# Side-chain changes at a nanobody interface with a putative quinol monooxygenase

A helical leucine lies at the center of the site considered here, flanked by polar helix residues and a short strand. It belongs to a putative quinol monooxygenase from Mucilaginibacter, and the binder is a nanobody (VHH). All structures and effects on binding are computed estimates, and none has been tested by experiment.

Target sequence: MKKTNKVTVLAEYTILPGFEKEVMEAAEIVWLETLKEPGCESYFFTTRKESPNAVFCYEVFRSQAEFDQHLSADYTQDFLEKLKGKVEGGVRKTTFVEDFEHTIN

Starting nanobody: QVQLQESGGGLVQAGGSLRLSCAASGIIFEILLMAWYRQTPGKQRERIAIIFSDGSTNYVDSVKGRFTISRDDAKNTMYLQMNSLIPEDTAVYYCNLLALEGGVFTIFWGRGTQVTVSS

The predicted pose of the binder on its target:
Amino acid sequence: MKKTNKVTVLAEYTILPGFEKEVMEAAEIVWLETLKEPGCESYFFTTRKESPNAVFCYEVFRSQAEFDQHLSADYTQDFLEKLKGKVEGGVRKTTFVEDFEHTIN
Amino acid sequence: QVQLQESGGGLVQAGGSLRLSCAASGIIFEILLMAWYRQTPGKQRERIAIIFSDGSTNYVDSVKGRFTISRDDAKNTMYLQMNSLIPEDTAVYYCNLLALEGGVFTIFWGRGTQVTVSS
């Protein structure tokens, strides 16, 4: 397996009761706008089947510079502001992970 | 507790210069980007300049070549040098930063400083 220079993040949060529609609508905006970014390679926006307010995102960006551009985007900043007070513990946790490339024969 | 303090605003004649400062205090975590926004009455706030942790910058076309953003990481202070000011630059200017601590991104805003450019 080979490590990549891509930026891969796992994001998770649980939406507080009563805020599901508002937060999901804001997240959809970020999701669809991020898919338009030339530096975004993947963006999966999912919820747990047994707990639909538990959000899990898997995001892949081509480089650190393009991830930084994503963080600077108005839709990203607006989303981070809208989350305040609407998720459990006040925390949208982002974990940076290592991607490995596979050789397919 | 992070606090942002803008200074350097005021009244200036067209063609003049101002230097805005934004001092960040209470920061114990990584600052990923810092930016200047401005807002005129009846309009949405507009980001006019941004500087990243590697020192790279971007500007909107209306200020490019006239305004320069910079940062002094030792002082946790950002600056906006504003040259060749025109009346259309009249606005409240806000500083903004995005920080990362323990995998959590947090946005901070200053209270704003008025810049008025007289013709």
């Amino acid at each position: 397996m080979k490590k990549t220079n891509k930026v891969t993040v796992l994001a998770e949060y649980t939406i507080l009761p009563g805020f599901e529609k508002e937060v999901m609508e804001a997240a959809e905006i970020v999701w669809l706008e991020t898919l338009k970014e030339p530096g975004c390679e993947s963006y999966f926006f999912t919820t747990r089947k047994e707990s639909p307010n538990a959000v899990f995102c898997y995001e892949v960006f081509r480089s650190q510079a393009e991830f930084d551009q994503h963080l600077s985007a108005d839709y990203t900043q607006d989303f981070l502001e809208k989350l305040k007070g609407k998720v459990e513990g006040g925390v949208r946790k982002t974990t940076f992970v290592e991607d490995f490339e596979h050789t397919i024969n | 507790q992070v606090q942002l303090q803008e200074s350097g605003g005021g009244l200036v004649q067209a063609g003049g210069s101002l230097r805005l400062s934004c001092a960040a205090s209470g920061i114990i975590f990584e600052i990923l980007l810092m930016a200047w926004y401005r807002q005129t009455p009846g309009k949405q706030r507009e980001r006019i300049a941004i500087i990243f942790s590697d020192g790279s910058t971007n500007y909107v076309d209306s200020v490019k070549g006239r305004f320069t953003i910079s940062r002094d990481d030792a002082k946790n202070t950002m600056y906006l040098q504003m040259n060749s000011l025109i009346p259309e630059d009249t606005a409240v200017y806000y500083c903004n930063l995005l920080a990362l601590e323990g995998g959590v991104f947090t946005i901070f805003w200053g209270r704003g400083t008025q810049v008025t450019v007289s013709s």

Residues are numbered sequentially along each chain, without an antibody scheme. At the outset, the binder's L33, L98 and F105 surround that leucine, the target's L71. The binder's F52 rests on the target's D68 and S72, and its I107 on the target's Q77, L80 and E81. Every swap is made in the binder, and each step is compared with the baseline, the best design so far.

## 1. F52V+L100Y+I107T

In our computational screen, F52V+L100Y+I107T is predicted to weaken binding. In the baseline, F52 of CDR2 and I107 of CDR3 both pack against the target, while L100 only grazes the target's F96. The variant has no reliable pose. Shrinking both packing residues plausibly removes useful surface, but the swaps cannot be judged separately, and the baseline stands.

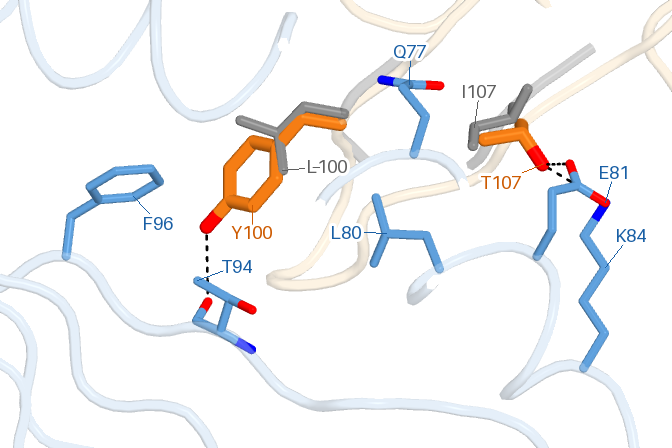
I107T and L100Y, with old side chains gray, new ones orange, and target residues, including Q77, L80, E81 and F96, blue. These views use one predicted model apiece and draw its polar contacts as dashes; some don't hold up in repeat predictions, and the text doesn't count them.

## 2. L33F

L33F is computed to be favorable against this target and enters the baseline. In CDR1, the leucine covers the target's L71 and S72; phenylalanine keeps both and also reaches Q77. The broader ring may cover the helix better, although the binder's F105 loses its contact with the target's L80.

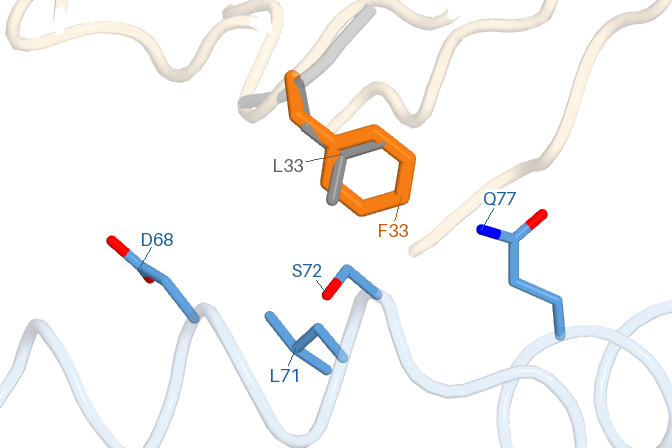
L33F beside the target's D68, L71, S72 and Q77.

## 3. F33I

The predicted effect of F33I is favorable for binding, and isoleucine is carried forward. It retains the target's L71 and S72 but gives up Q77, and the binder's L98 slips out of close contact with the target's L71. The contacts do not explain the gain, though evidently a branched hydrocarbon can also serve here.

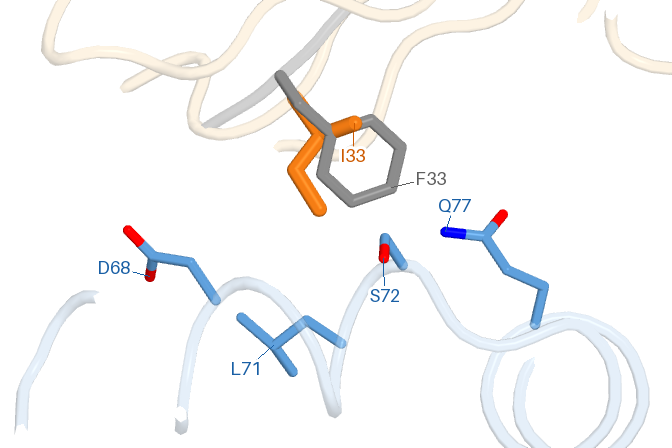
F33I beside the target's D68, L71, S72 and Q77.

## 4. N96I+G103L+I107Y

When it comes to N96I+G103L+I107Y, predicted binding gets much worse. In the baseline CDR3, N96 scarcely meets the target's Q77, and G103 forms a backbone hydrogen bond with the target's T94. I107 packs on the helix while its backbone bonds to the target's K84. The variant cannot be placed with confidence and is dropped. Added bulk may crowd the interface, but no single swap can be blamed.

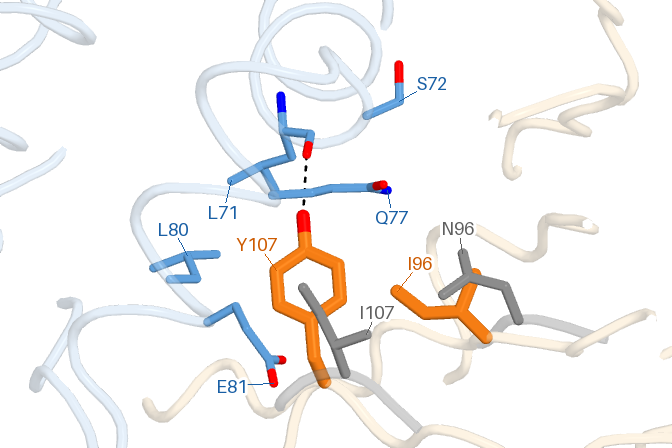
I107Y and N96I with the target's L71, S72, Q77, L80 and E81.

## 5. G103D

The screen predicts that G103D weakens binding, so glycine stays. Aspartate preserves the backbone hydrogen bond with the target's T94 and adds packing against K93, yet forms no salt bridge. An unpaired carboxylate may cost more in lost hydration than this packing returns.

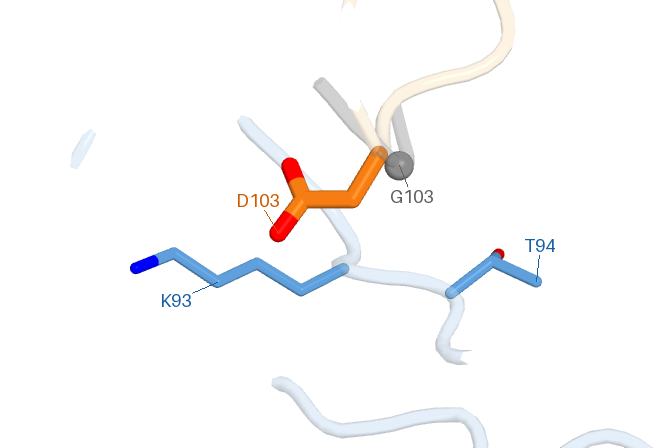
G103D next to the target's K93 and T94.

## 6. I33G+L100S+I107V

I33G+L100S+I107V is modelled as strongly unfavorable and is set aside. Glycine removes the side chain that covers the target's L71 and S72, valine shortens the one lying on Q77, L80 and E81, and serine replaces a leucine only loosely near F96. No dependable pose emerges. The combined loss of nonpolar surface is a likely cause.

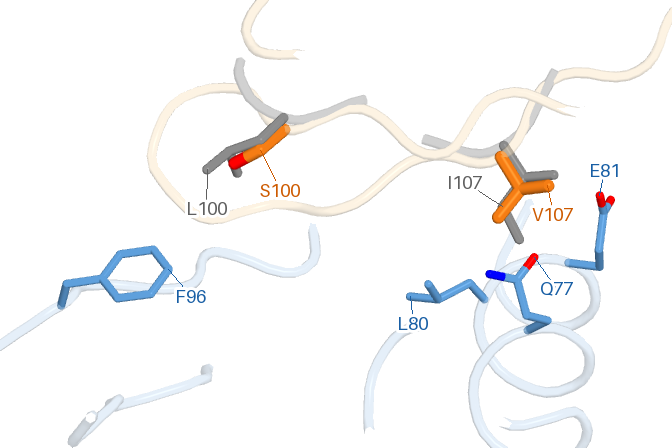
I107V and L100S, laid onto the earlier design's pose, with the target's Q77, L80, E81 and F96.

## 7. F105Y

For F105Y, the computed effect on binding is unfavorable, and the baseline is unchanged. This CDR3 phenylalanine packs against the target's F67, L71, L80 and T94, whereas tyrosine keeps only L71 and T94. With the loop in this arrangement, the hydroxyl probably fits poorly among the nonpolar side chains.

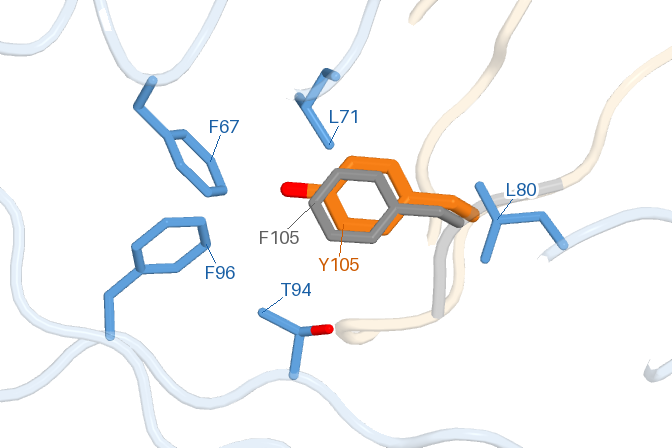
F105Y among the target's F67, L71, L80, T94 and F96.

## 8. L98M

With L98M, binding is expected to get much worse, and leucine is retained. In this baseline, L98 of CDR3 only brushes the target's L71, Q77 and L80, yet the longer, more flexible methionine leaves no credible pose. Such light contacts do not account for so large an effect.

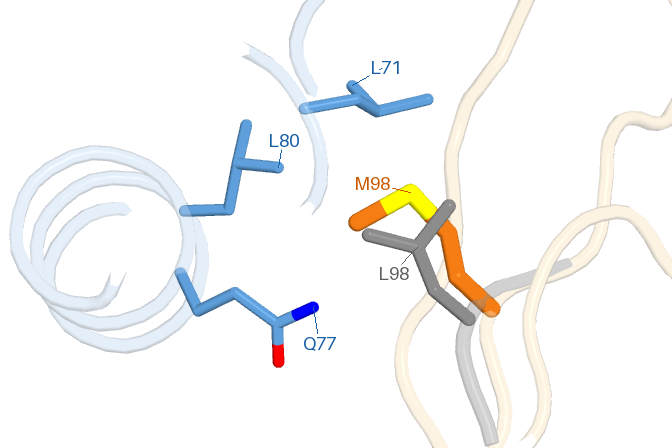
L98M near the target's L71, Q77 and L80.

## 9. G103D+V104I+F105Y

In the screen, G103D+V104I+F105Y is predicted to strengthen binding, and all three swaps join the baseline. The binder's D103 changes its backbone partner from the target's T94 to K93 and forms a salt bridge with R92. Where V104 only skimmed the target's V91 and R92, I104 packs along G90, V91 and R92. Y105 keeps the target's L71 and L80, trades F67 and T94 for V91 and K93, and pairs its backbone with V91. The binder's L98 and L100 also settle on the target's L71 and K93, respectively.

G103D and F105Y were each predicted to be harmful alone. Together with V104I, they appear to shift the register of CDR3 along the target strand, giving the charge a partner and the ring a different seat.

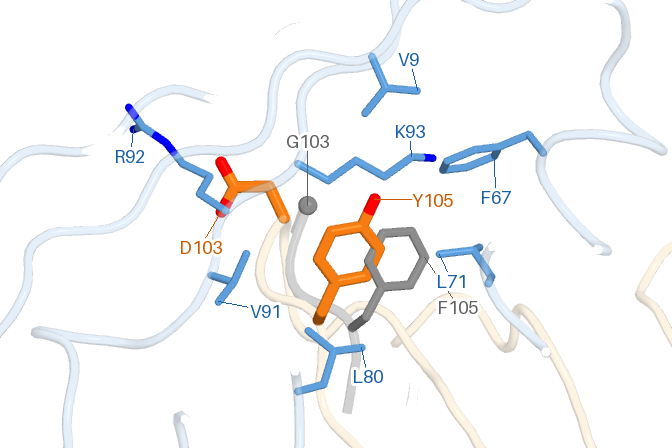
F105Y and G103D with the target's F67, L71, L80 and V91 to K93.

## 10. I107Y

Against this target, I107Y is computed to be highly unfavorable and is not kept. Isoleucine lies on the target's Q77, L80 and E81, with a backbone hydrogen bond to K84; tyrosine yields no trustworthy pose. The large ring probably cannot fit against the helix, and this swap alone might account for the outcome of step 4.

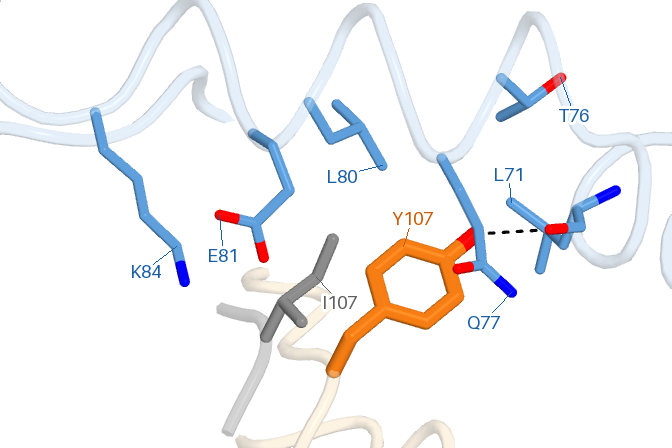
I107Y against target residues including Q77, L80, E81 and K84.

## 11. I104S

The predicted effect of I104S is strongly unfavorable for binding, so isoleucine remains. Serine exchanges packing along the target's G90, V91 and R92 for a hydrogen bond to the R92 backbone. The binder's D103 stops packing on the target's R92 and returns to T94, while its Y105 moves onto the target's F67. The binder's L98 and L100 lose their packing too. This slide toward the earlier arrangement suggests that I104 holds the new register in place.

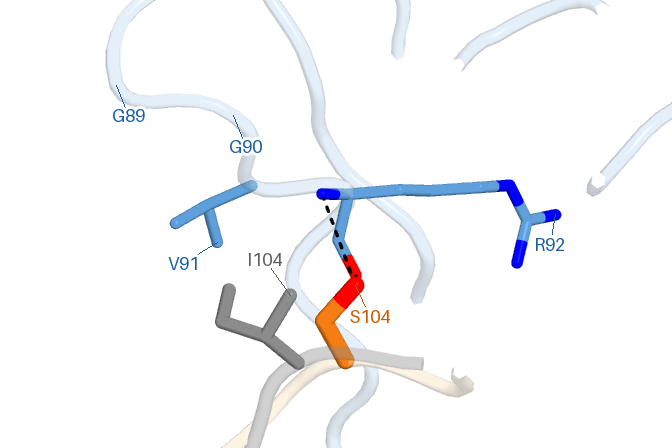
I104S beside the target's G89, G90, V91 and R92.

## 12. I33F

As for I33F, modelled binding gets better, and phenylalanine returns to the baseline. The ring keeps the target's L71 and S72 and regains Q77. Hydrogen bonds also appear from the binder's framework Y37 to the target's D74 and Q77, and from its N96 to that same glutamine. The preference of step 3 is thus reversed, perhaps because the rearranged CDR3 lets the ring and these polar contacts coexist.

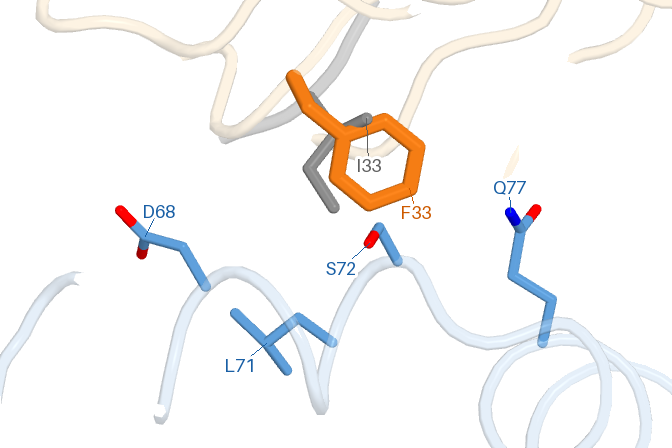
I33F beside the target's D68, L71, S72 and Q77.

## 13. F33H+F52Y+L100F

Our screen predicts that F33H+F52Y+L100F greatly weakens binding, and the baseline holds. Histidine still covers the target's L71 and S72, but meets Q77 through a hydrogen bond in place of packing. Y52 keeps the target's D68 and loses S72, while F100 rests on the target's K93 as leucine did. The binder's Y37 loses its bond to the target's D74. More polar rings may suit the helix less well, though none of these swaps is isolated.

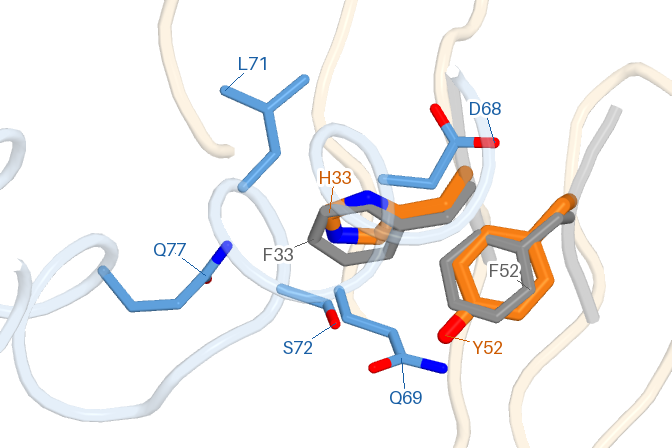
F33H and F52Y with the target's D68, Q69, L71, S72 and Q77.

## 14. F52E+D103S+I107V

F52E+D103S+I107V is expected to be markedly unfavorable and is discarded. Glutamate puts a negative charge where phenylalanine lay on the target's acidic D68 and on S72. Serine cannot keep the salt bridge with the target's R92, and valine offers less surface to Q77, L80 and E81. Any of these could contribute, but the modelled pose is too uncertain to show new contacts.

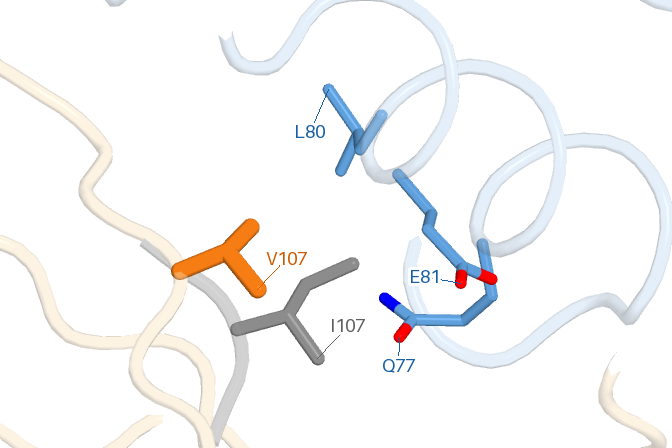
I107V against the target's Q77, L80 and E81.

## 15. F33L+D54S+D103G

For F33L+D54S+D103G, the computed effect is unfavorable for binding, and none of the swaps is kept. Leucine holds the target's L71 and S72 but falls short of Q77. Glycine keeps the backbone bond with the target's K93 while forfeiting the R92 salt bridge. Position 54 in CDR2 has no stable target contact before or after. The binder's Y37 and N96 lose their hydrogen bonds to the target, and new packing by its L32, I50 and L98 apparently fails to compensate.

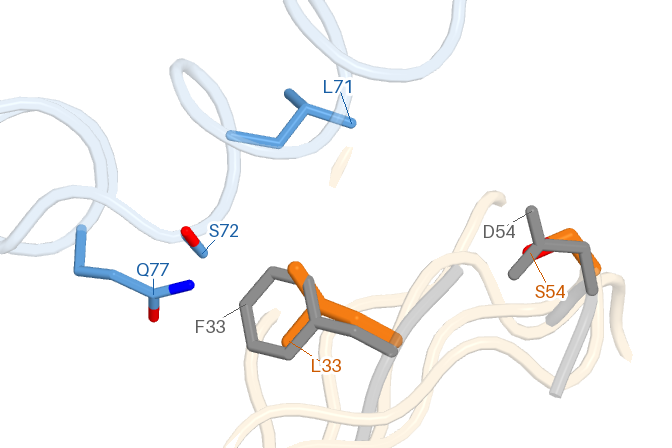
F33L and D54S, with the target's L71, S72 and Q77.

## 16. I28V+M34Q+L98M

When it comes to I28V+M34Q+L98M, predicted binding gets better, and the swaps are adopted. CDR1 positions 28 and 34 make no lasting contact with the target, before or after. Methionine keeps leucine's contact with the target's L71 and extends to L80, and the binder's L32 now packs on the target's L71 as well. The contrast with step 8 may reflect the changes to the baseline since then or indirect help from the CDR1 swaps, so methionine cannot take sole credit.

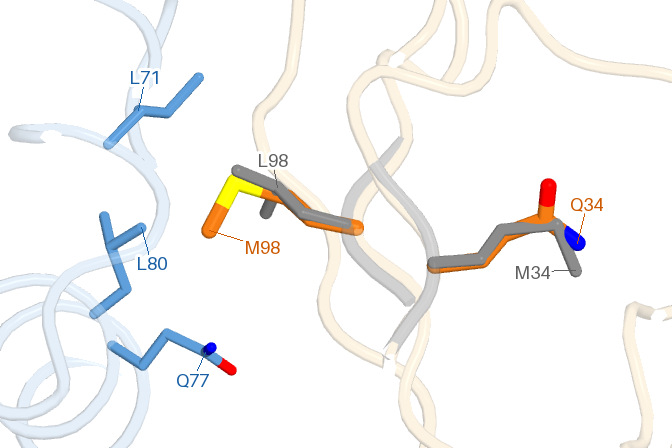
L98M and M34Q, with the target's L71, Q77 and L80.

## What the target favors

The best design overall carries I28V+L33F+M34Q+L98M+G103D+V104I+F105Y. It is predicted to bind far better than the start, and its interface is modelled with confidence.

Final nanobody: QVQLQESGGGLVQAGGSLRLSCAASGIVFEILFQAWYRQTPGKQRERIAIIFSDGSTNYVDSVKGRFTISRDDAKNTMYLQMNSLIPEDTAVYYCNLMALEGDIYTIFWGRGTQVTVSS

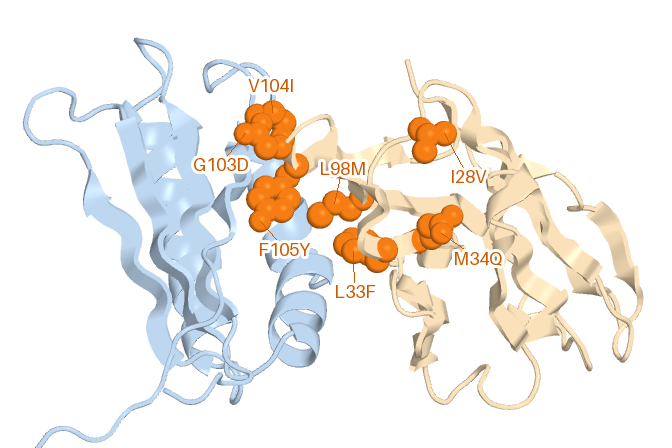
The whole final complex, with the target pale blue, the binder pale orange, and side chains that differ from the start as orange spheres.

The predictions favor nonpolar cover for the target's L71 and L80, supplied by the binder's L32, F33, M98, Y105 and I107. Position 33 needs a hydrophobic side chain, with phenylalanine preferred to isoleucine once CDR3 has shifted. Polar partners border this core: the binder's Y37 and N96 bond to the target's Q77, and its R47 and W109, both unvaried, bond to the target's S72 backbone and E81, respectively.

Along the target strand, the models favor the binder's D103, I104 and Y105 as a unit: an acid for the target's R92, a branched hydrophobe to hold the register, and a ring reaching back to the helix. They also favor keeping the binder's I107 and F52, although most replacements there were examined only in combination.

The computed results argue against tyrosine at binder position 107, serine at 104, and shrinking several packing residues at once. They also caution against introducing D103, Y105 or M98 without the surroundings in which each is predicted to work.